The target was the Toprim domain of recombination protein RecR from Brachyspira hyodysenteriae.

Target sequence: NKICIVESYPDMLAIEKTEEYNGVYHILGGLISPLKGIGISDIRIKELIERVNNNSIEEIMIAFSASLEADTTASYIYKTLKDNNFNGRITRITYGIS

Starting minibinder sequence: MRPLLTLFEVLEEMAARSDQEAARQIAEARRIVREKGDLEEAGEILRRLRRSRKPRNRQAASLLLMEVGAEQRRQRRRRRQ

Structure prediction before any mutation:
């Protein structure tokens, strides 16, 4: 079982258009951002952890754009998953310039 | 408190890749929160970091200050109960 974490619905659609991914998605709903006032409790990280705990997930792919906010959010998710004893594979893809 | 401390750890590690002094400031603020619970003292360190000439340091400090403030508001709400 695989989960691909994306920031938003359009990001999910972009990955679907490649026809190379065959798993489920977790739409995070934002990135941690002081400019936008989006904190940890405002995005669906808690729900992600619950989903991972309640399912047999072998691989998590983090698919965010290249930005400091995305890097911070991805690193936070990685650390949180490891602290939650997730032992599967965690990978990250970074969208290029677009 | 756990989400806040996790964010401190993440940003310290990210800063250490390019700015050891910023990483030390973040680590000191984290230590104050973890060991003393003194959110105001930690905020003073973070406000100094927010004056950094480096945009990455300013943004890290702003993120931490935002979450420190959220924790302060949460603690005030609990005391009313």
């Amino acid at each position: 079982n695989k989960i691909c974490i994306v920031e938003s619905y359009p990001d999910m659609l972009a990955i679907e258009k490649t026809e190379e991914y065959n798993g489920v998605y977790h739409i995070l709903g934002g990135l941690i951002s002081p400019l936008k006032g989006i904190g940890i409790s405002d995005i669906r990280i808690k729900e992600l952890i619950e989903r991972v705990n309640n399912n047999s997930i072998e691989e998590i792919m983090i698919a965010f754009s290249a930005s400091l906010e995305a890097d911070t959010t991805a690193s936070y998710i990685y650390k949180t998953l490891k602290d939650n004893n997730f032992n599967g594979r965690i990978t990250r893809i970074t969208y290029g310039i677009s | 408190m756990r989400p806040l401390l996790t964010l401190f750890e993440v940003l310290e590690e990210m800063a250490a890749r390019s700015d050891q002094e910023a990483a030390r400031q973040i680590a000191e603020a984290r230590r104050i929160v973890r060991e003393k619970g003194d959110l105001e003292e930690a905020g003073e360190i973070l406000r100094r970091l927010r004056r950094s000439r480096k945009p990455r340091n300013r943004q890290a400090a702003s993120l931490l200050l935002m979450e420190v403030g959220a924790e302060q508001r949460r603690q005030r709400r609990r005391r009313r109960q």

All structures and binding changes described here were computed, and none was observed experimentally.

## Round 1: V10W

The first substitution enlarged the binder's V10, which lay in helix 1 against target S75 and K79. Once V10W was introduced, the predicted interaction weakened sharply. No reliable pose emerged, suggesting that the rigid indole was too bulky to fit against the target helix.

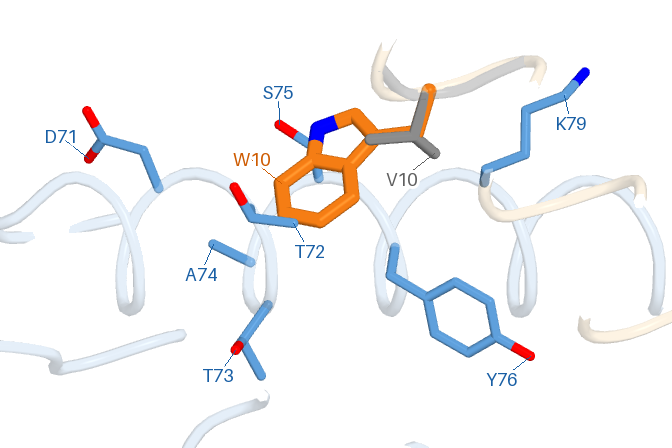
V10W overlaid on the earlier pose, with the old side chain in gray, the new in orange and target residues, including S75 and K79, in blue. Here and below, any dashes link polar atoms that lie close in one sampled model; the description keeps to bonds found in a majority of the models.

## Round 2: R56V

In binder helix 4, R56 rested against target L68. Predicted engagement of the target by the R56V variant was essentially unchanged, and arginine was retained. Valine also reached L68, so this contact probably did not require a charge.

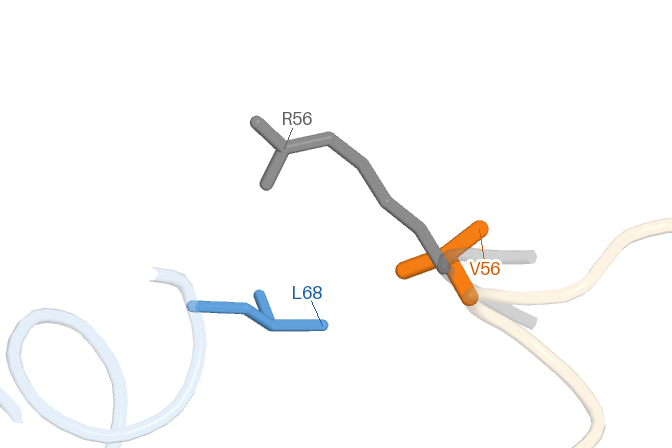
R56V beside target L68.

## Round 3: E67D

E67, also in helix 4, touched target I40 and hydrogen-bonded to its backbone. The binder bearing E67D was predicted to bind far more weakly than the starting design. It could not be placed with confidence. Since aspartate preserved the charge, its shorter reach was the likely problem.

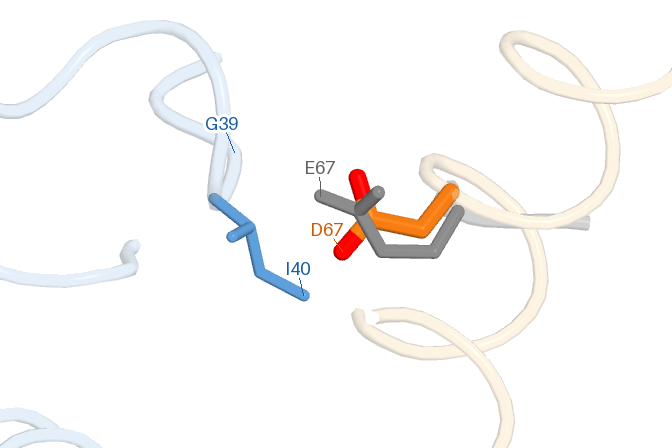
E67D near target G39 and I40.

## Round 4: E67K

E67K reversed the charge of the same glutamate at target I40. The variant was computed to be a much looser binder than the starting design. No dependable pose was found, plausibly because lysine cannot accept a hydrogen bond from a backbone amide.

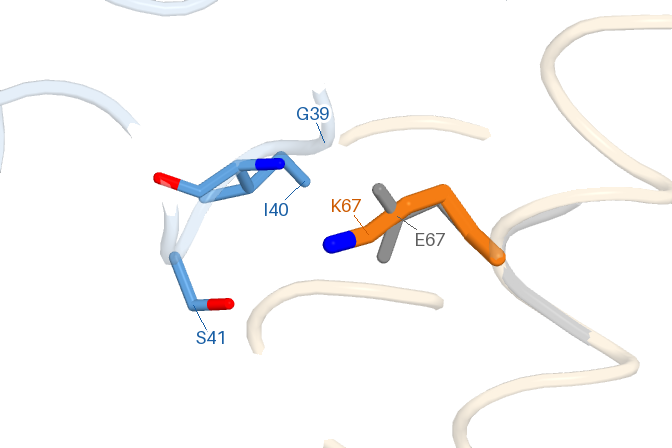
E67K overlaid on the earlier pose, near target G39, I40 and S41.

## Round 5: M14Q

M14 in binder helix 1 contacted target D71 and T72. The M14Q variant was predicted to associate more readily and became the best design so far. Glutamine hydrogen-bonded to T72, suggesting that an amide suited this polar patch. Elsewhere, binder V10 gained contact with target Y76, while L63 and M66 lost contact with target S33 and I38, respectively.

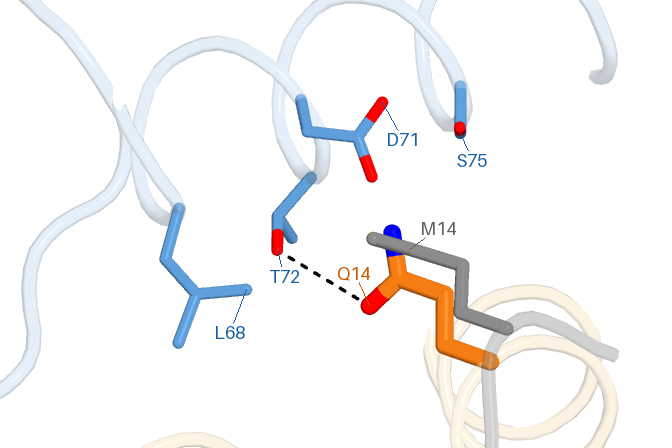
M14Q beside target D71 and T72.

## Round 6: L7V

In the M14Q design, L7 of helix 1 lay against target I40 and Y76. With L7V introduced, the modelled interaction became far weaker. Valine kept both partners, while binder P3 lost target I40 and binder M66 regained target I38. The shorter side chain may have packed less snugly, but the contacts hardly explained so large a loss.

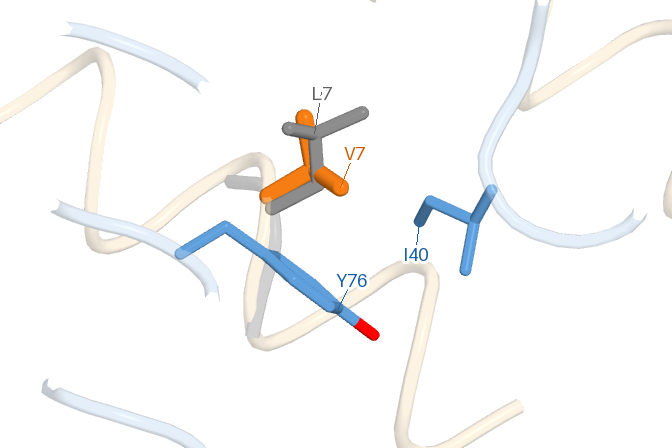
L7V with target I40 and Y76.

## Round 7: Q59S and E67R

Two helix 4 residues changed together: Q59, then touching target P34, and E67, bonded to the backbone of target I40. Predicted engagement by this variant fell steeply. No reliable pose remained. The result resembled the earlier charge reversal at position 67, although Q59S could also have contributed.

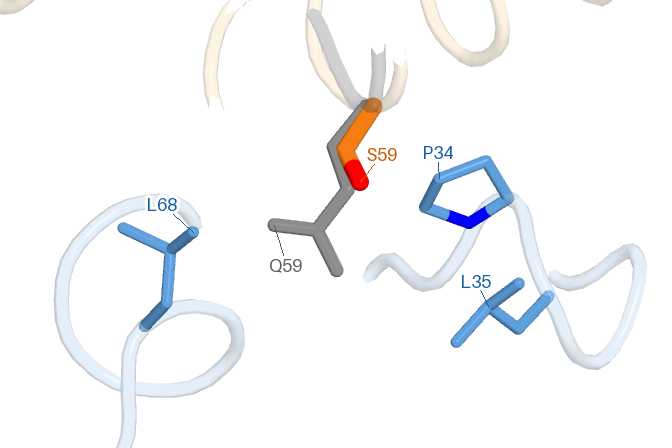
Q59S overlaid on the earlier pose, near target P34, L35 and L68.

## Round 8: P3D and Q14R

In binder helix 1, P3 touched target I40 and Q14 hydrogen-bonded to target T72. The binder bearing P3D and Q14R was expected to hold the target far less well than the best design so far. Yet both contacts survived, and D3 added a hydrogen bond to target Y76. Binder V10 lost its contact with Y76, hinting at disturbed packing, but neither substitution could be singled out.

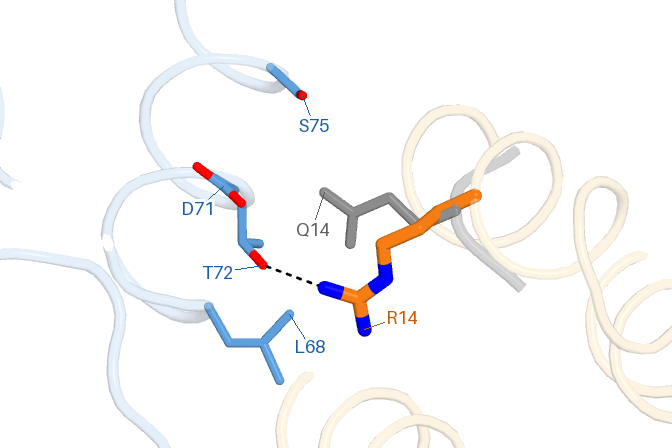
Q14R near target D71, T72 and S75.

## Round 9: M66D

M66 in binder helix 4 rested on G37 in a target loop. M66D gave a looser predicted complex than the best design so far. Aspartate made no lasting contact, and the interface shifted, with binder P3 and L7 both losing target I40. A short, charged side chain probably could not replace methionine's flexible, nonpolar reach.

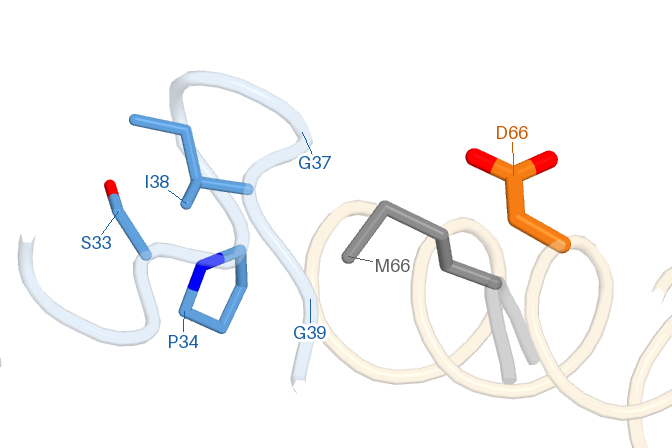
M66D beside target P34, G37 and I38.

## Round 10: T6I and R80G

T6 in binder helix 1 contacted target Y76 and K79, whereas R80 in helix 4 had no stable target partner. The variant with T6I and R80G was predicted to associate more readily, and both substitutions were carried forward with M14Q. Isoleucine kept the old contacts and reached target D83. Binder R2 formed a salt bridge with D83, and binder E9 no longer sat close to that like charge. Better packing and electrostatics around helix 1 offered a plausible explanation, though neither substitution was tested alone.

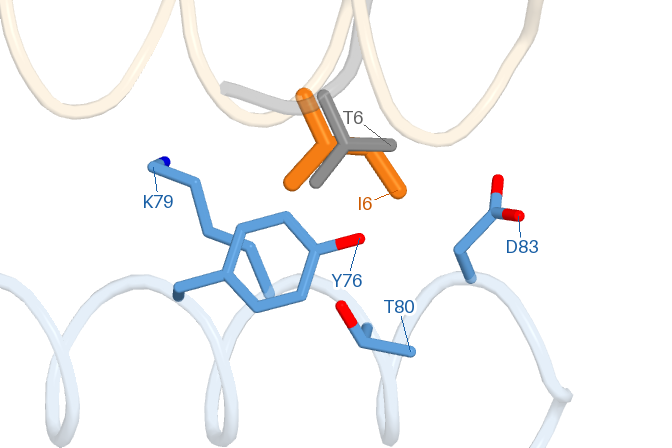
T6I with target Y76, K79, T80 and D83.

## Round 11: E67M

The binder's E67 still touched target I40 and bonded to its backbone. Once E67M was introduced, the predicted interaction weakened. Methionine stayed against I40 without the hydrogen bond, implying that packing supplied only part of glutamate's contribution.

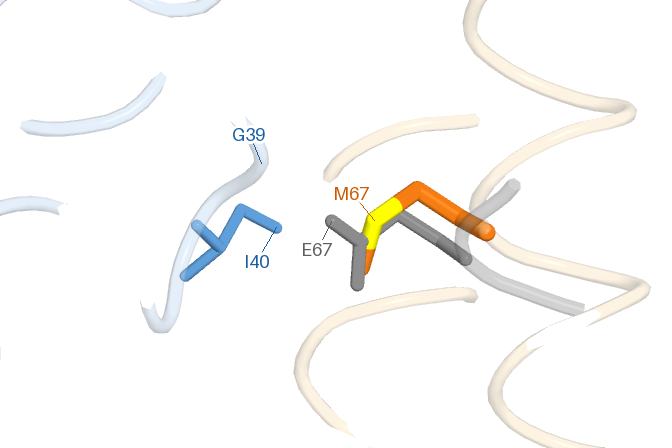
E67M near target G39 and I40.

## Round 12: L11Y and E13Y

In binder helix 1, L11 only grazed target T72, while E13 formed a salt bridge with target K79. Modelled engagement by the double tyrosine variant waned. Y11 settled against T72, but Y13 found no steady partner, so the lost salt bridge may have outweighed the added packing.

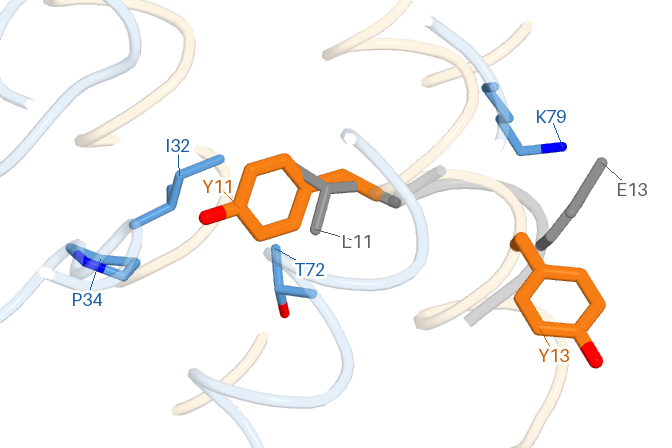
L11Y and E13Y with target I32, P34, T72 and K79.

## Round 13: V10L and M66H

Binder V10 now sat among target T72, S75, Y76 and K79, and binder M66 touched target P34 and G37. The binder bearing V10L and M66H was predicted to bind less well than the best design so far. Leucine lost T72, and histidine exchanged methionine's contacts for a hydrogen bond to target D42. New hydrogen bonds, here and elsewhere, apparently did not offset the lost packing, though each substitution's share was unresolved.

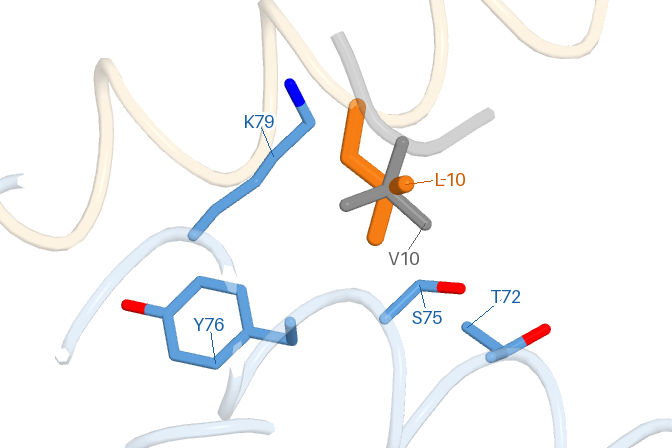
V10L among target T72, S75, Y76 and K79.

## Round 14: V10M

The same valine, facing target T72, S75, Y76 and K79, was next changed alone. V10M was computed to be about level with the best design so far and was not adopted. Methionine kept S75 and Y76, and the binder's Q14 lost its bond to T72 while its P3 backbone gained one to Y76. Flexibility may have let methionine fit where tryptophan could not.

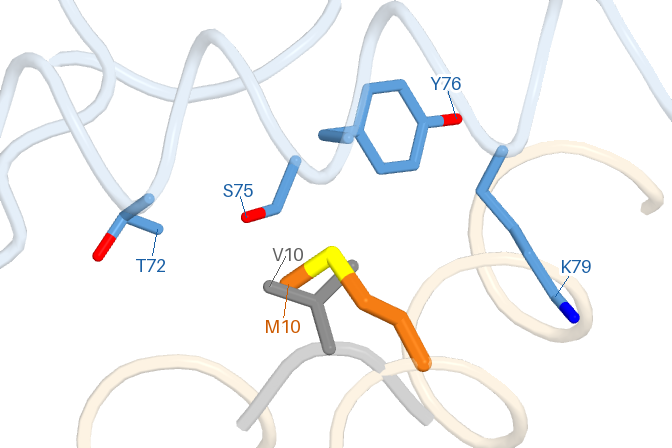
V10M among target T72, S75, Y76 and K79.

## Round 15: E67D

The glutamate bonded to target I40 was shortened again, now in the binder carrying M14Q, T6I and R80G. This variant was predicted to associate far less readily. Aspartate touched I40 but made no backbone hydrogen bond. Its larger penalty relative to methionine may reflect the cost of leaving an unpaired charge at the interface.

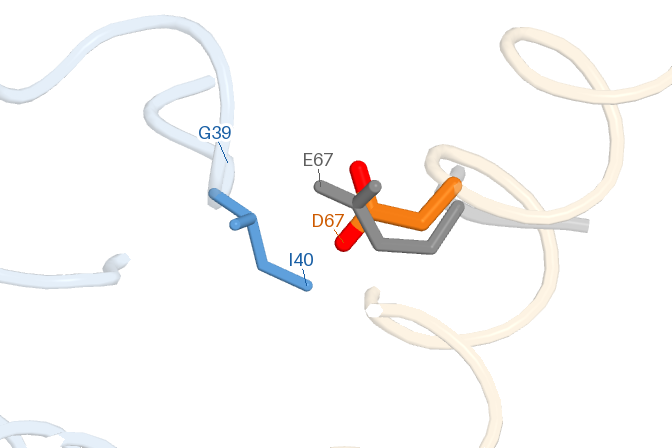
E67D beside target G39 and I40.

## Round 16: I6V and V10E

Binder I6 and V10 shared target Y76 and K79, with I6 also reaching target D83 and V10 target T72 and S75. Once I6V and V10E were introduced, the predicted interaction weakened greatly. No credible pose was obtained. Burial of a carboxylate at position 10 was a likely cause, although I6V was not assessed separately.

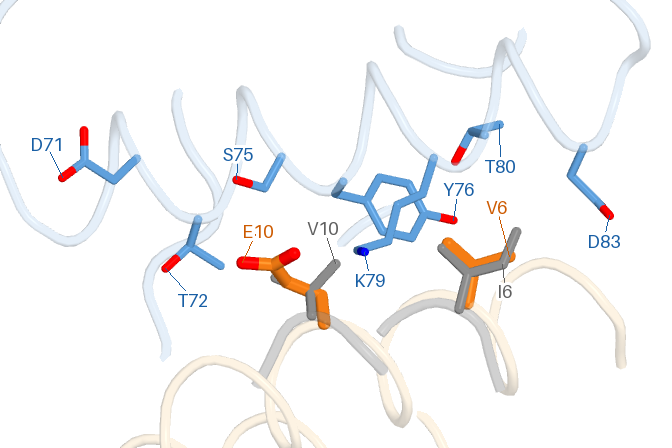
V10E and I6V near target S75, Y76, K79 and D83.

## Round 17: Q59W

Q59 in binder helix 4 made only glancing contact with target P34 and L68. Predicted engagement by the Q59W variant intensified greatly, making it the best design so far. Tryptophan lay against target P34, L68, E69 and T72, and binder S62 regained contact with P34. The broad indole probably filled a space between the target's loop and helix.

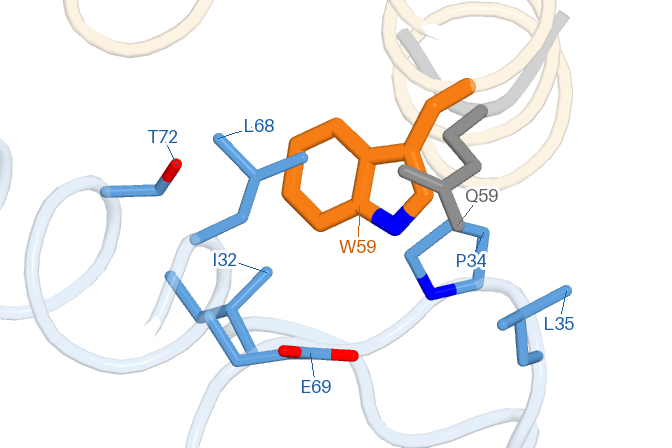
Q59W among target P34, L68, E69 and T72.

## Round 18: W59Y and M66V

These substitutions replaced the binder's new tryptophan, spanning target P34, L68, E69 and T72, and its methionine on target P34 and G37. The binder bearing both was predicted to hold the target far more weakly. Tyrosine lost E69 but hydrogen-bonded to T72 and the backbone of target I32, while valine made no persistent contact. Reduced packing at either position could have been responsible.

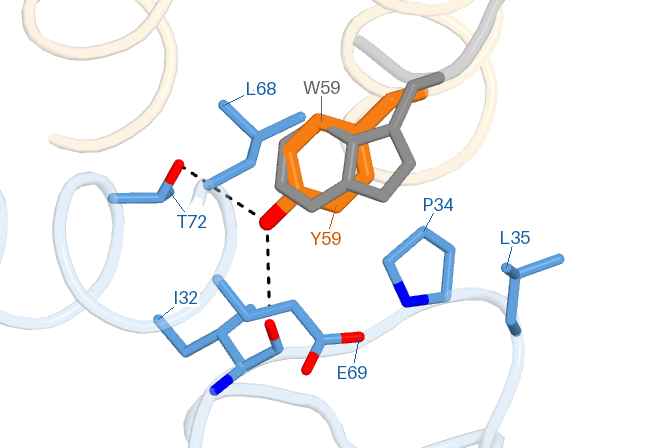
W59Y among target I32, P34, L68 and T72.

## The final design and what the predictions favored

The best design overall carried T6I, M14Q, Q59W and R80G. It had a confidently modelled interface and was predicted to bind far better than the starting design.

Final sequence: MRPLLILFEVLEEQAARSDQEAARQIAEARRIVREKGDLEEAGEILRRLRRSRKPRNRWAASLLLMEVGAEQRRQRRRRGQ

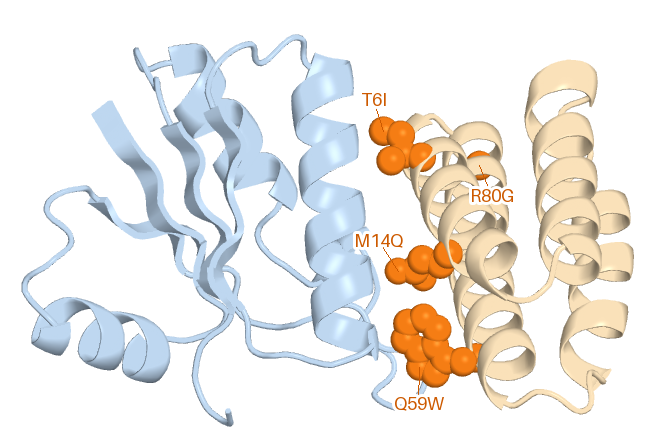
The final complex, with the target in pale blue, the binder in pale orange and the substituted side chains as orange spheres.

The predictions favored a binder that engaged the target through helices 1 and 4. On helix 4, they preferred tryptophan at position 59, bridging the target's loop and helix, and methionine at 66, lying along the loop. Glutamate at 67 outperformed every replacement tried, apparently because it could both reach and hydrogen-bond to the backbone of target I40.

On helix 1, they favored aliphatic side chains around target Y76: isoleucine at 6 (introduced together with R80G), leucine at 7, and valine or methionine at 10. Polar residues bordered this patch, with binder Q14 bonding to target T72, E9 and E13 pairing with target K79, and R2 with target D83.

The predictions argued against tryptophan at 10, shortening to valine at 7, aspartate at 66, and a shorter, nonpolar or positive residue at 67. Paired substitutions also cast doubt on a charge at 10 and on removing the salt bridge at 13. Additional hydrogen bonds did not ensure better predicted binding when nonpolar packing was lost alongside them.